Client: The site on this DUF1330 domain-containing protein from Actinomycetes is a helical face rich in alanine and valine, bordered by charged residues and exposed backbone. How does an antibody Fv cover such small side chains while satisfying the polar groups?

The target is: MPAYVIVNFDVLDEVAGAAYAVAAQQSILAYGGHHLIAGPVPEPAEGSWDSAGFAVIEFPDMVTIKTWYDSSEYRRARDIREGKARVSMLFVDGISPGGFSHQAQ

The starting design is: VH: QVQLQESGGGLVQPRGSLKLSCAASGFTFSSRSMNWVRQAPGKGLEWVARIRTVDNSIATYYADSVRDRFTISRDDSQSMLYLQMNNLKTEDTGIYYCVRDLLPLIFDYWGQGTTLTVSS VL: DIQLTQSPSSLAVSAGEKVTMNCKSSQNSITEEYDVSLIAWYRQKPGQSPKLLIYWASTRASGVPDRFTGSGSGTDFTLTISSVQAEDLAVYYCKQGGYYSTFGGGTKLEIK

Consultant: That takes both shape and hydrogen bonding. Every structure and outcome here is a computed prediction, with no assay behind it. Numbering is sequential along each chain, and each variant is compared with the reference, the best design so far.

Client: Take phenylalanine in place of heavy Leu102, tyrosine in place of heavy Pro104 and tyrosine in place of light Thr31. The leucine grazes target Ala38 and Gly39, the proline rests on target Val11 and Ala18, and the threonine has no lasting contact.

Consultant: Predicted binding is essentially unchanged, so the reference stays. Heavy Tyr104 reaches target Phe9, and light Tyr31 covers the helix. But the pose shifts and heavy Asp55 loses its salt bridge to target Arg86, so gains and losses may cancel.

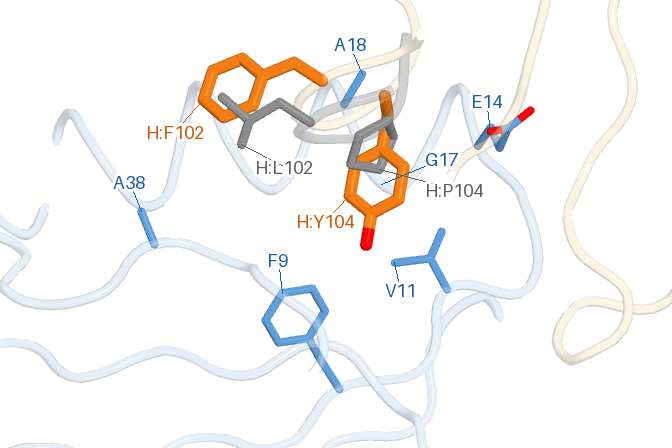
Heavy Pro104 to tyrosine and Leu102 to phenylalanine near target Phe9, Val11 and Ala38, with old side chains gray, new ones orange and target residues blue. Throughout, dashed lines are the polar contacts of just the one model drawn; the text goes by what most predictions agree on, which may be fewer bonds.

Client: What about valine in place of both heavy Thr28 and heavy Pro104, with tryptophan in place of light Tyr99? The threonine touches target Val41, while the tyrosine hydrogen-bonds to target Asp13 and contacts Val15.

Consultant: Binding is predicted to weaken sharply, and no reliable pose emerges. Losing the tyrosine hydroxyl or the proline's rigidity could be responsible.

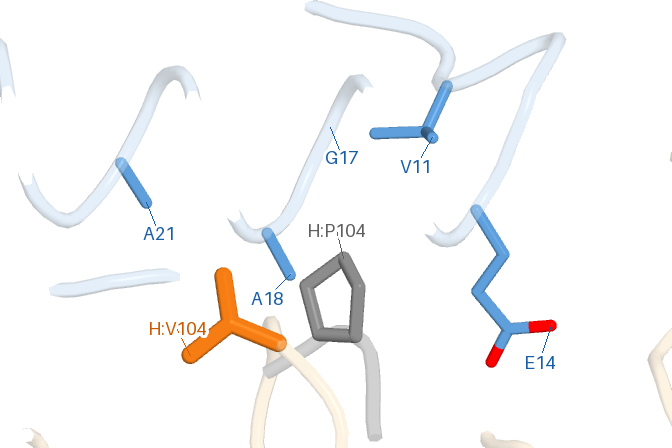
Heavy Pro104 to valine, with target Val11, Gly17 and Ala18.

Client: Consider tyrosine in place of heavy Arg52, asparagine in place of heavy Thr53 and methionine in place of heavy Phe107. Only the arginine holds the target, through the backbone of Val11 and Leu12 and a salt bridge to Glu14.

Consultant: The modelled interface improves, and this becomes the reference. Heavy Tyr52 keeps a backbone bond to target Val11 while lying against Val11 and Glu14. Heavy Arg50 already pairs with that glutamate, so a ring may be more useful than a second charge. The other two replacements stay clear of the target but could contribute indirectly.

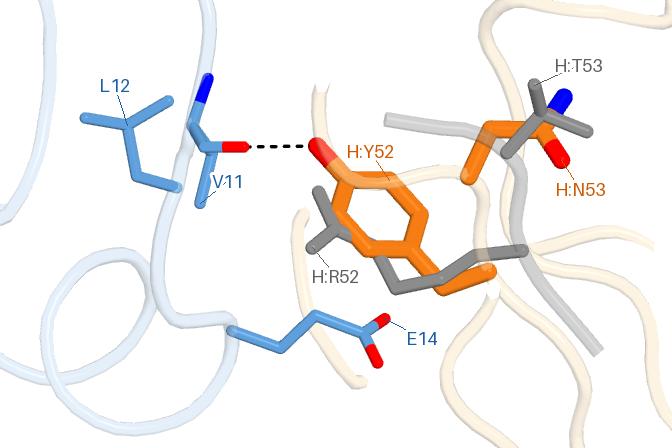
Heavy Arg52 to tyrosine and Thr53 to asparagine, with target Val11, Leu12 and Glu14.

Client: And histidine in place of heavy Arg50, isoleucine in place of heavy Leu103 and serine in place of light Trp56? Respectively, those residues pair with target Glu14, brush Ala38 and Gly39, and cover Ala21, Val22 and Gln25.

Consultant: This variant is far less likely to bind, by the model, and has no dependable pose. Histidine is shorter and mostly neutral, and serine offers little surface, so two anchors probably disappear together.

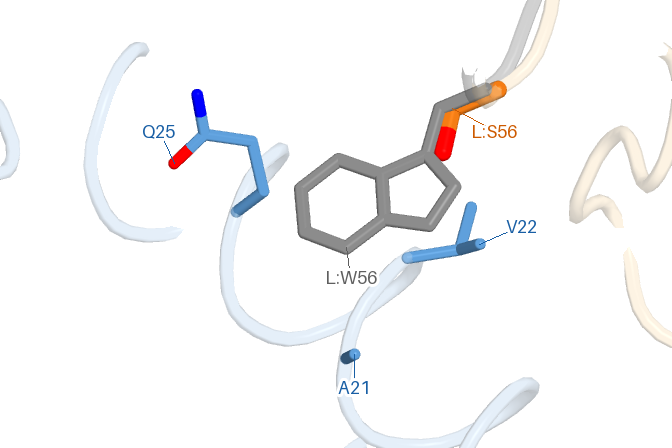
Light Trp56 to serine, overlaid on the reference pose beside target Ala21, Val22 and Gln25.

Client: Suppose we put histidine in place of heavy Arg32, phenylalanine in place of heavy Tyr52 and serine in place of light Thr31. The first two bond to the target backbone at Gly39 and Val11, and the threonine skims target Val15.

Consultant: The modelled interface deteriorates badly. Heavy Phe52 still packs, but both backbone bonds vanish, suggesting that packing alone is insufficient here.

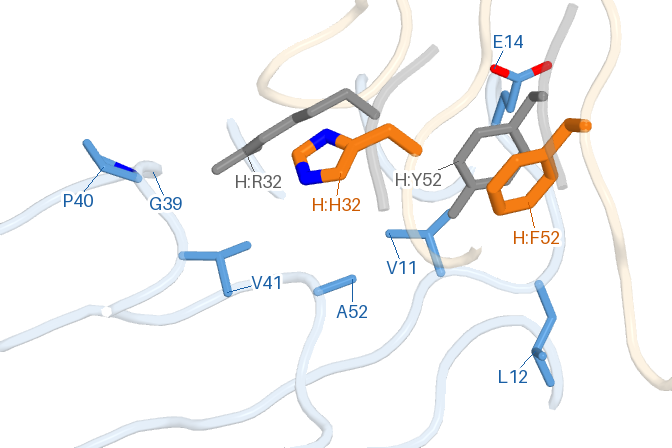
Heavy Tyr52 to phenylalanine and Arg32 to histidine, with target Val11, Glu14 and Gly39.

Client: How about glutamine in place of heavy Pro104, and methionine in place of both heavy Leu105 and light Tyr34? Respectively, these cover target Gly17 and Ala18; Glu14, Val15 and Ala18; and Val15, Ala16, Ala19 and Ile80.

Consultant: A large weakening of binding is predicted. Both heavy residues leave target Ala18, and light Met34 makes only a backbone bond to target Arg76. Flexible chains probably cover this shallow surface less well than the rings did.

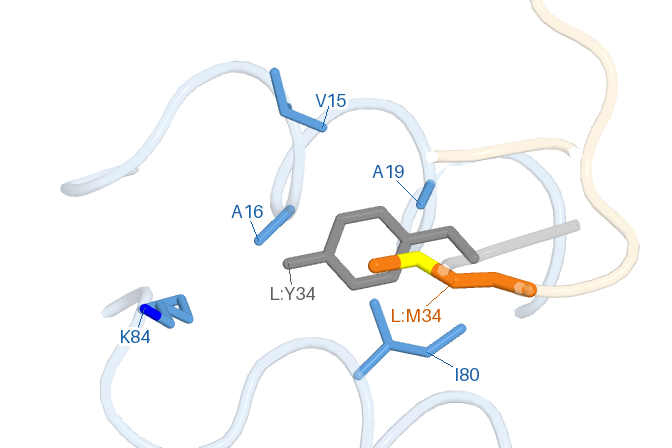
Light Tyr34 to methionine, with target Val15, Ala16, Ala19 and Ile80.

Client: Take arginine in place of heavy Tyr52, phenylalanine in place of heavy Pro104 and valine in place of light Ile30. The old residues contact target Val11 and Glu14, Gly17 and Ala18, and Val15, respectively.

Consultant: By the model, this is less likely to bind. Heavy Phe104 spreads to target Phe9 and Ala21, but light Val30 loses contact. Heavy Arg52 bridges to target Glu14 while heavy Arg50 lets go, so that salt bridge seems merely exchanged.

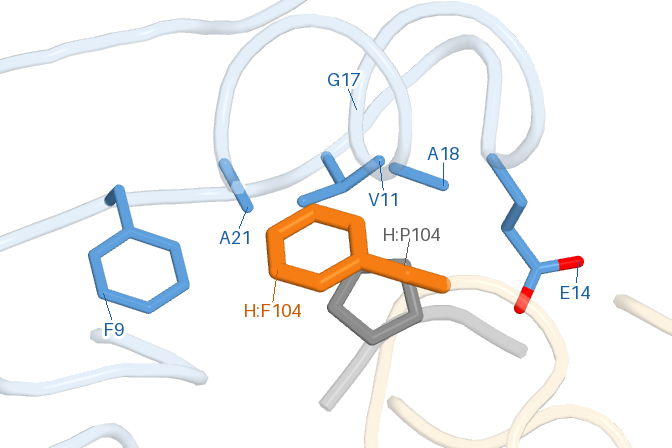
Heavy Pro104 to phenylalanine, with target Phe9, Val11, Ala18 and Ala21.

Client: What of leucine in place of heavy Ser33, isoleucine in place of heavy Leu105 and phenylalanine in place of light Tyr99? The serine and tyrosine hydrogen-bond to target Glu14 and Asp13, and the leucine lies on target Glu14, Val15 and Ala18.

Consultant: Predicted binding weakens greatly, with no trustworthy pose. Removing both hydroxyls plausibly leaves the target's acidic pair short of partners.

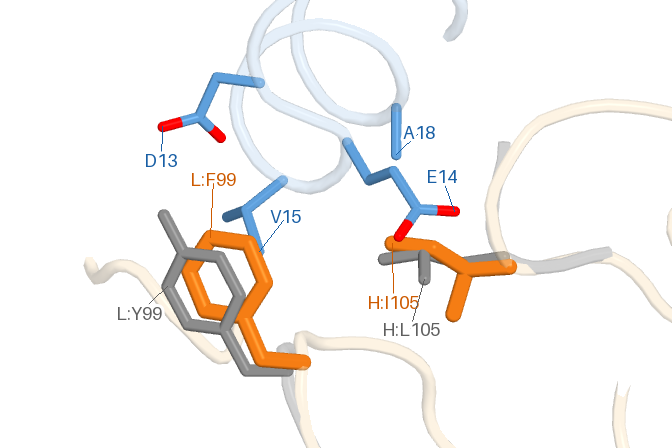
Heavy Leu105 to isoleucine and light Tyr99 to phenylalanine, overlaid on the reference pose near target Asp13, Glu14 and Val15.

Client: Consider tryptophan in place of heavy Tyr52, lysine in place of heavy Asp55 and phenylalanine in place of light Leu38. The tyrosine bonds to target Val11, the aspartate pairs with target Arg86, and the leucine touches target Ala18.

Consultant: The modelled interface deteriorates. Both new rings touch more of the target, and the lysine finds target Asp10 and Asp50. Apparently that does not repay losing the backbone bond and the original salt bridge.

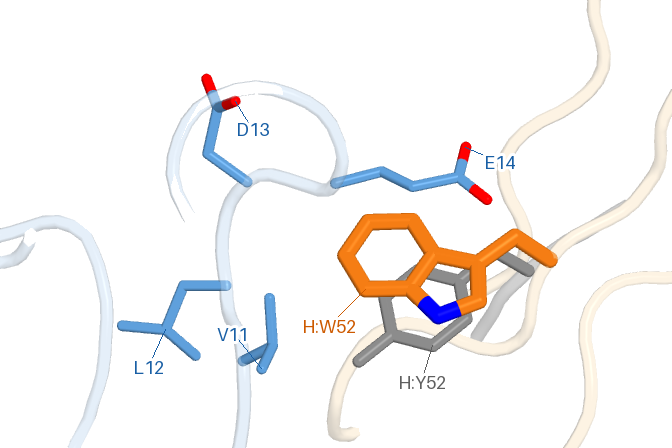
Heavy Tyr52 to tryptophan, with target Val11, Leu12, Asp13 and Glu14.

Client: And alanine in place of heavy Ser31, isoleucine in place of heavy Leu102 and alanine in place of light Leu38? The serine grazes target Val41, and the leucines touch target Gly39 and Ala18, respectively.

Consultant: These replacements are predicted to strengthen binding and are carried forward as the reference. Heavy Ala31 meets target Ala52, heavy Ile102 stays on target Gly39, and light Ala38 meets target Val22. Heavy Leu103 also settles onto target Ala38 and Gly39, though a few contacts elsewhere fade. Smaller side chains may allow closer seating, but no single replacement can be credited.

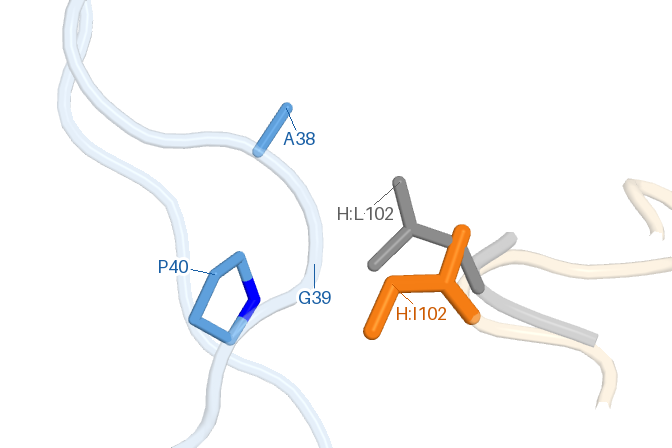
Heavy Leu102 to isoleucine, with target Ala38, Gly39 and Pro40.

Client: Suppose we use glutamate in place of heavy Asp55, glycine in place of heavy Asp101 and valine in place of light Ser37. The aspartates sit by target Arg86 and the like-charged Glu14, respectively, and the serine brushes target Val22 and Gln26.

Consultant: The model makes this much less likely to bind. The repulsion goes, but so does the salt bridge, despite glutamate's matching charge. Side-chain length may matter there, and glycine may loosen the heavy loop.

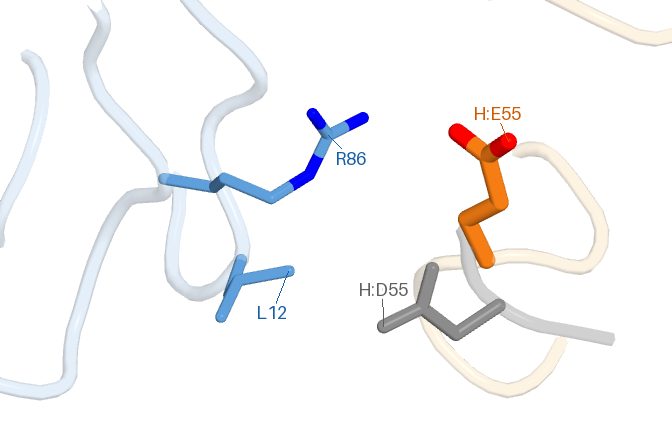
Heavy Asp55 to glutamate, with target Leu12 and Arg86.

Client: What about arginine in place of heavy Ser33, and valine in place of both heavy Ile102 and heavy Leu105? The serine bonds to target Glu14, the isoleucine touches target Gly39, and the leucine covers target Val15 and Ala18.

Consultant: Binding is expected to weaken severely, and the pose is unresolved. Arginine may be too bulky for the serine's space, while the valines may fall short.

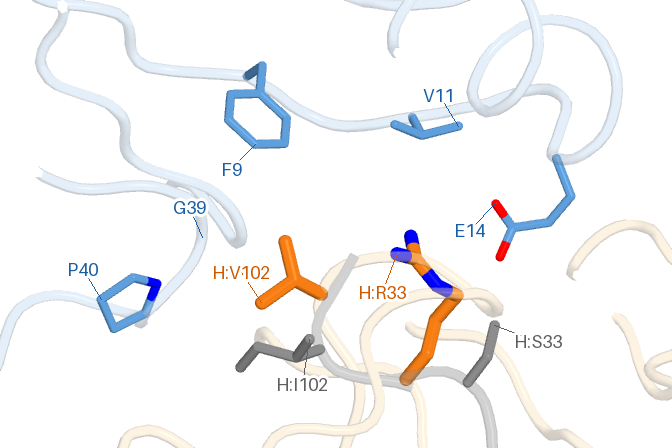
Heavy Ile102 to valine and Ser33 to arginine, with target Glu14 and Gly39.

Client: Take lysine in place of heavy Tyr52, and leucine in place of both light Thr31 and light Ser37. The tyrosine holds target Val11 and Glu14, while the others only skim the helix.

Consultant: The modelled interface deteriorates markedly. Light Leu31 gains target Val15 and Ala19, but the lysine leaves target Val11 and forms no salt bridge, and heavy Arg50 loses its own. That disruption probably outweighs the added packing.

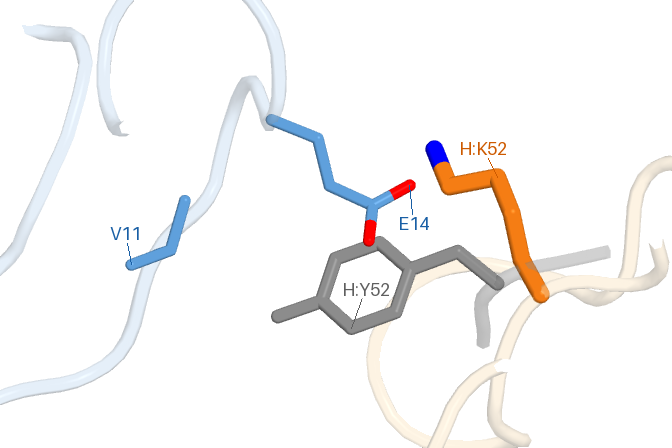
Heavy Tyr52 to lysine, with target Val11 and Glu14.

Client: And leucine in place of heavy Ser33, valine in place of heavy Tyr52 and leucine in place of heavy Pro104? The first two bond to target Glu14 and Val11, and the proline covers target Val11, Gly17 and Ala18.

Consultant: Predicted binding weakens steeply. All three new side chains press on target Glu14, which loses its bonds to heavy positions 33 and 50. Surrounding a carboxylate with hydrocarbon is likely costly.

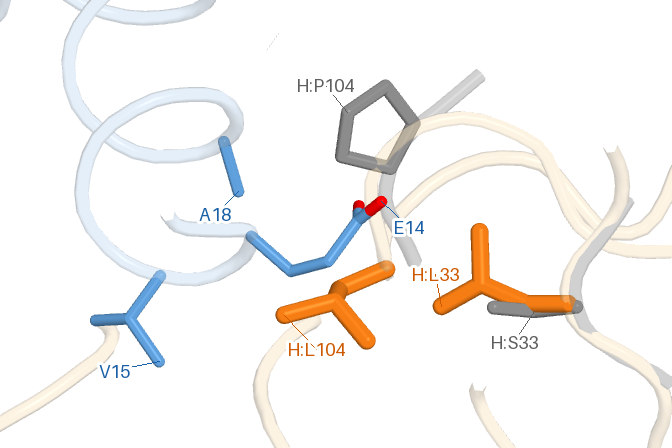
Heavy Pro104 and Ser33 to leucine, with the reference overlaid on the variant's pose near target Glu14, Val15 and Ala18.

Client: Consider methionine in place of heavy Pro104, glutamate in place of light Asp35 and tyrosine in place of light Trp56. The proline sits by target Gly17, the aspartate has a backbone bond with target Arg76, and the tryptophan covers target Ala21, Gln25 and His35.

Consultant: This is far less likely to bind, by the model. No convincing pose forms, so contacts cannot explain it, though a looser loop and a smaller ring are plausible causes.

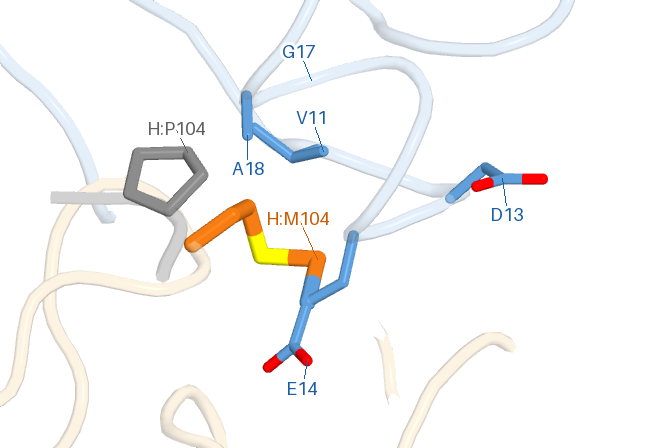
Heavy Pro104 to methionine, with target Val11, Gly17 and Ala18.

Client: How about serine in place of heavy Ala31, arginine in place of heavy Tyr52 and phenylalanine in place of heavy Ile102? They currently touch target Ala52, Val11 and Glu14, and Gly39, respectively.

Consultant: The modelled interface deteriorates substantially. The serine leaves target Ala52, and the arginine bonds to target Leu12 and Glu14 but abandons Val11. The phenylalanine spans target Ala38 to Pro40, possibly displacing heavy Leu103, which loses target Ala38.

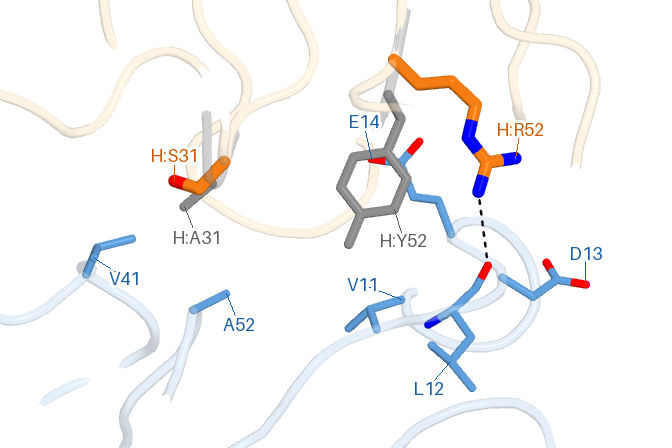
Heavy Tyr52 to arginine and Ala31 to serine, with target Val11, Glu14 and Ala52.

Client: Which design comes out best?

Consultant: The one carrying heavy Ala31, Tyr52, Asn53, Ile102 and Met107 with light Ala38. By the model it is far more likely to bind than the start, although its interface is predicted with only moderate confidence.

Its sequence is: VH: QVQLQESGGGLVQPRGSLKLSCAASGFTFSARSMNWVRQAPGKGLEWVARIYNVDNSIATYYADSVRDRFTISRDDSQSMLYLQMNNLKTEDTGIYYCVRDILPLIMDYWGQGTTLTVSS VL: DIQLTQSPSSLAVSAGEKVTMNCKSSQNSITEEYDVSAIAWYRQKPGQSPKLLIYWASTRASGVPDRFTGSGSGTDFTLTISSVQAEDLAVYYCKQGGYYSTFGGGTKLEIK

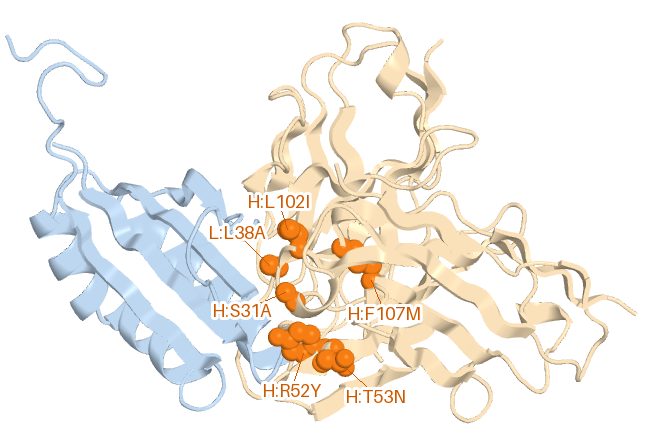
The final complex, with the target pale blue, the binder pale orange and side chains that differ from the start as orange spheres.

Client: So what does this target want?

Consultant: Replacements came in groups, so individual preferences are inferred. The predictions favor precise polar partners: heavy Ser33 and Arg50 for target Glu14, light Tyr99 for target Asp13, and heavy Asp55 for target Arg86. For the exposed backbone, they favor heavy Arg32 at target Gly39 and heavy Tyr52, with both ring and hydroxyl, at target Val11.

On the helix, they favor broad rings at light Tyr34 and Trp56, with compact heavy Pro104 and aliphatic Leu105. Heavy Ile102 and Leu103 cover the region around target Gly39, and alanines suit heavy 31 and light 38. They argue against stripping hydroxyls, crowding target Glu14 with hydrocarbon, trading rings for flexible chains, and adding bulk at the expense of existing polar bonds.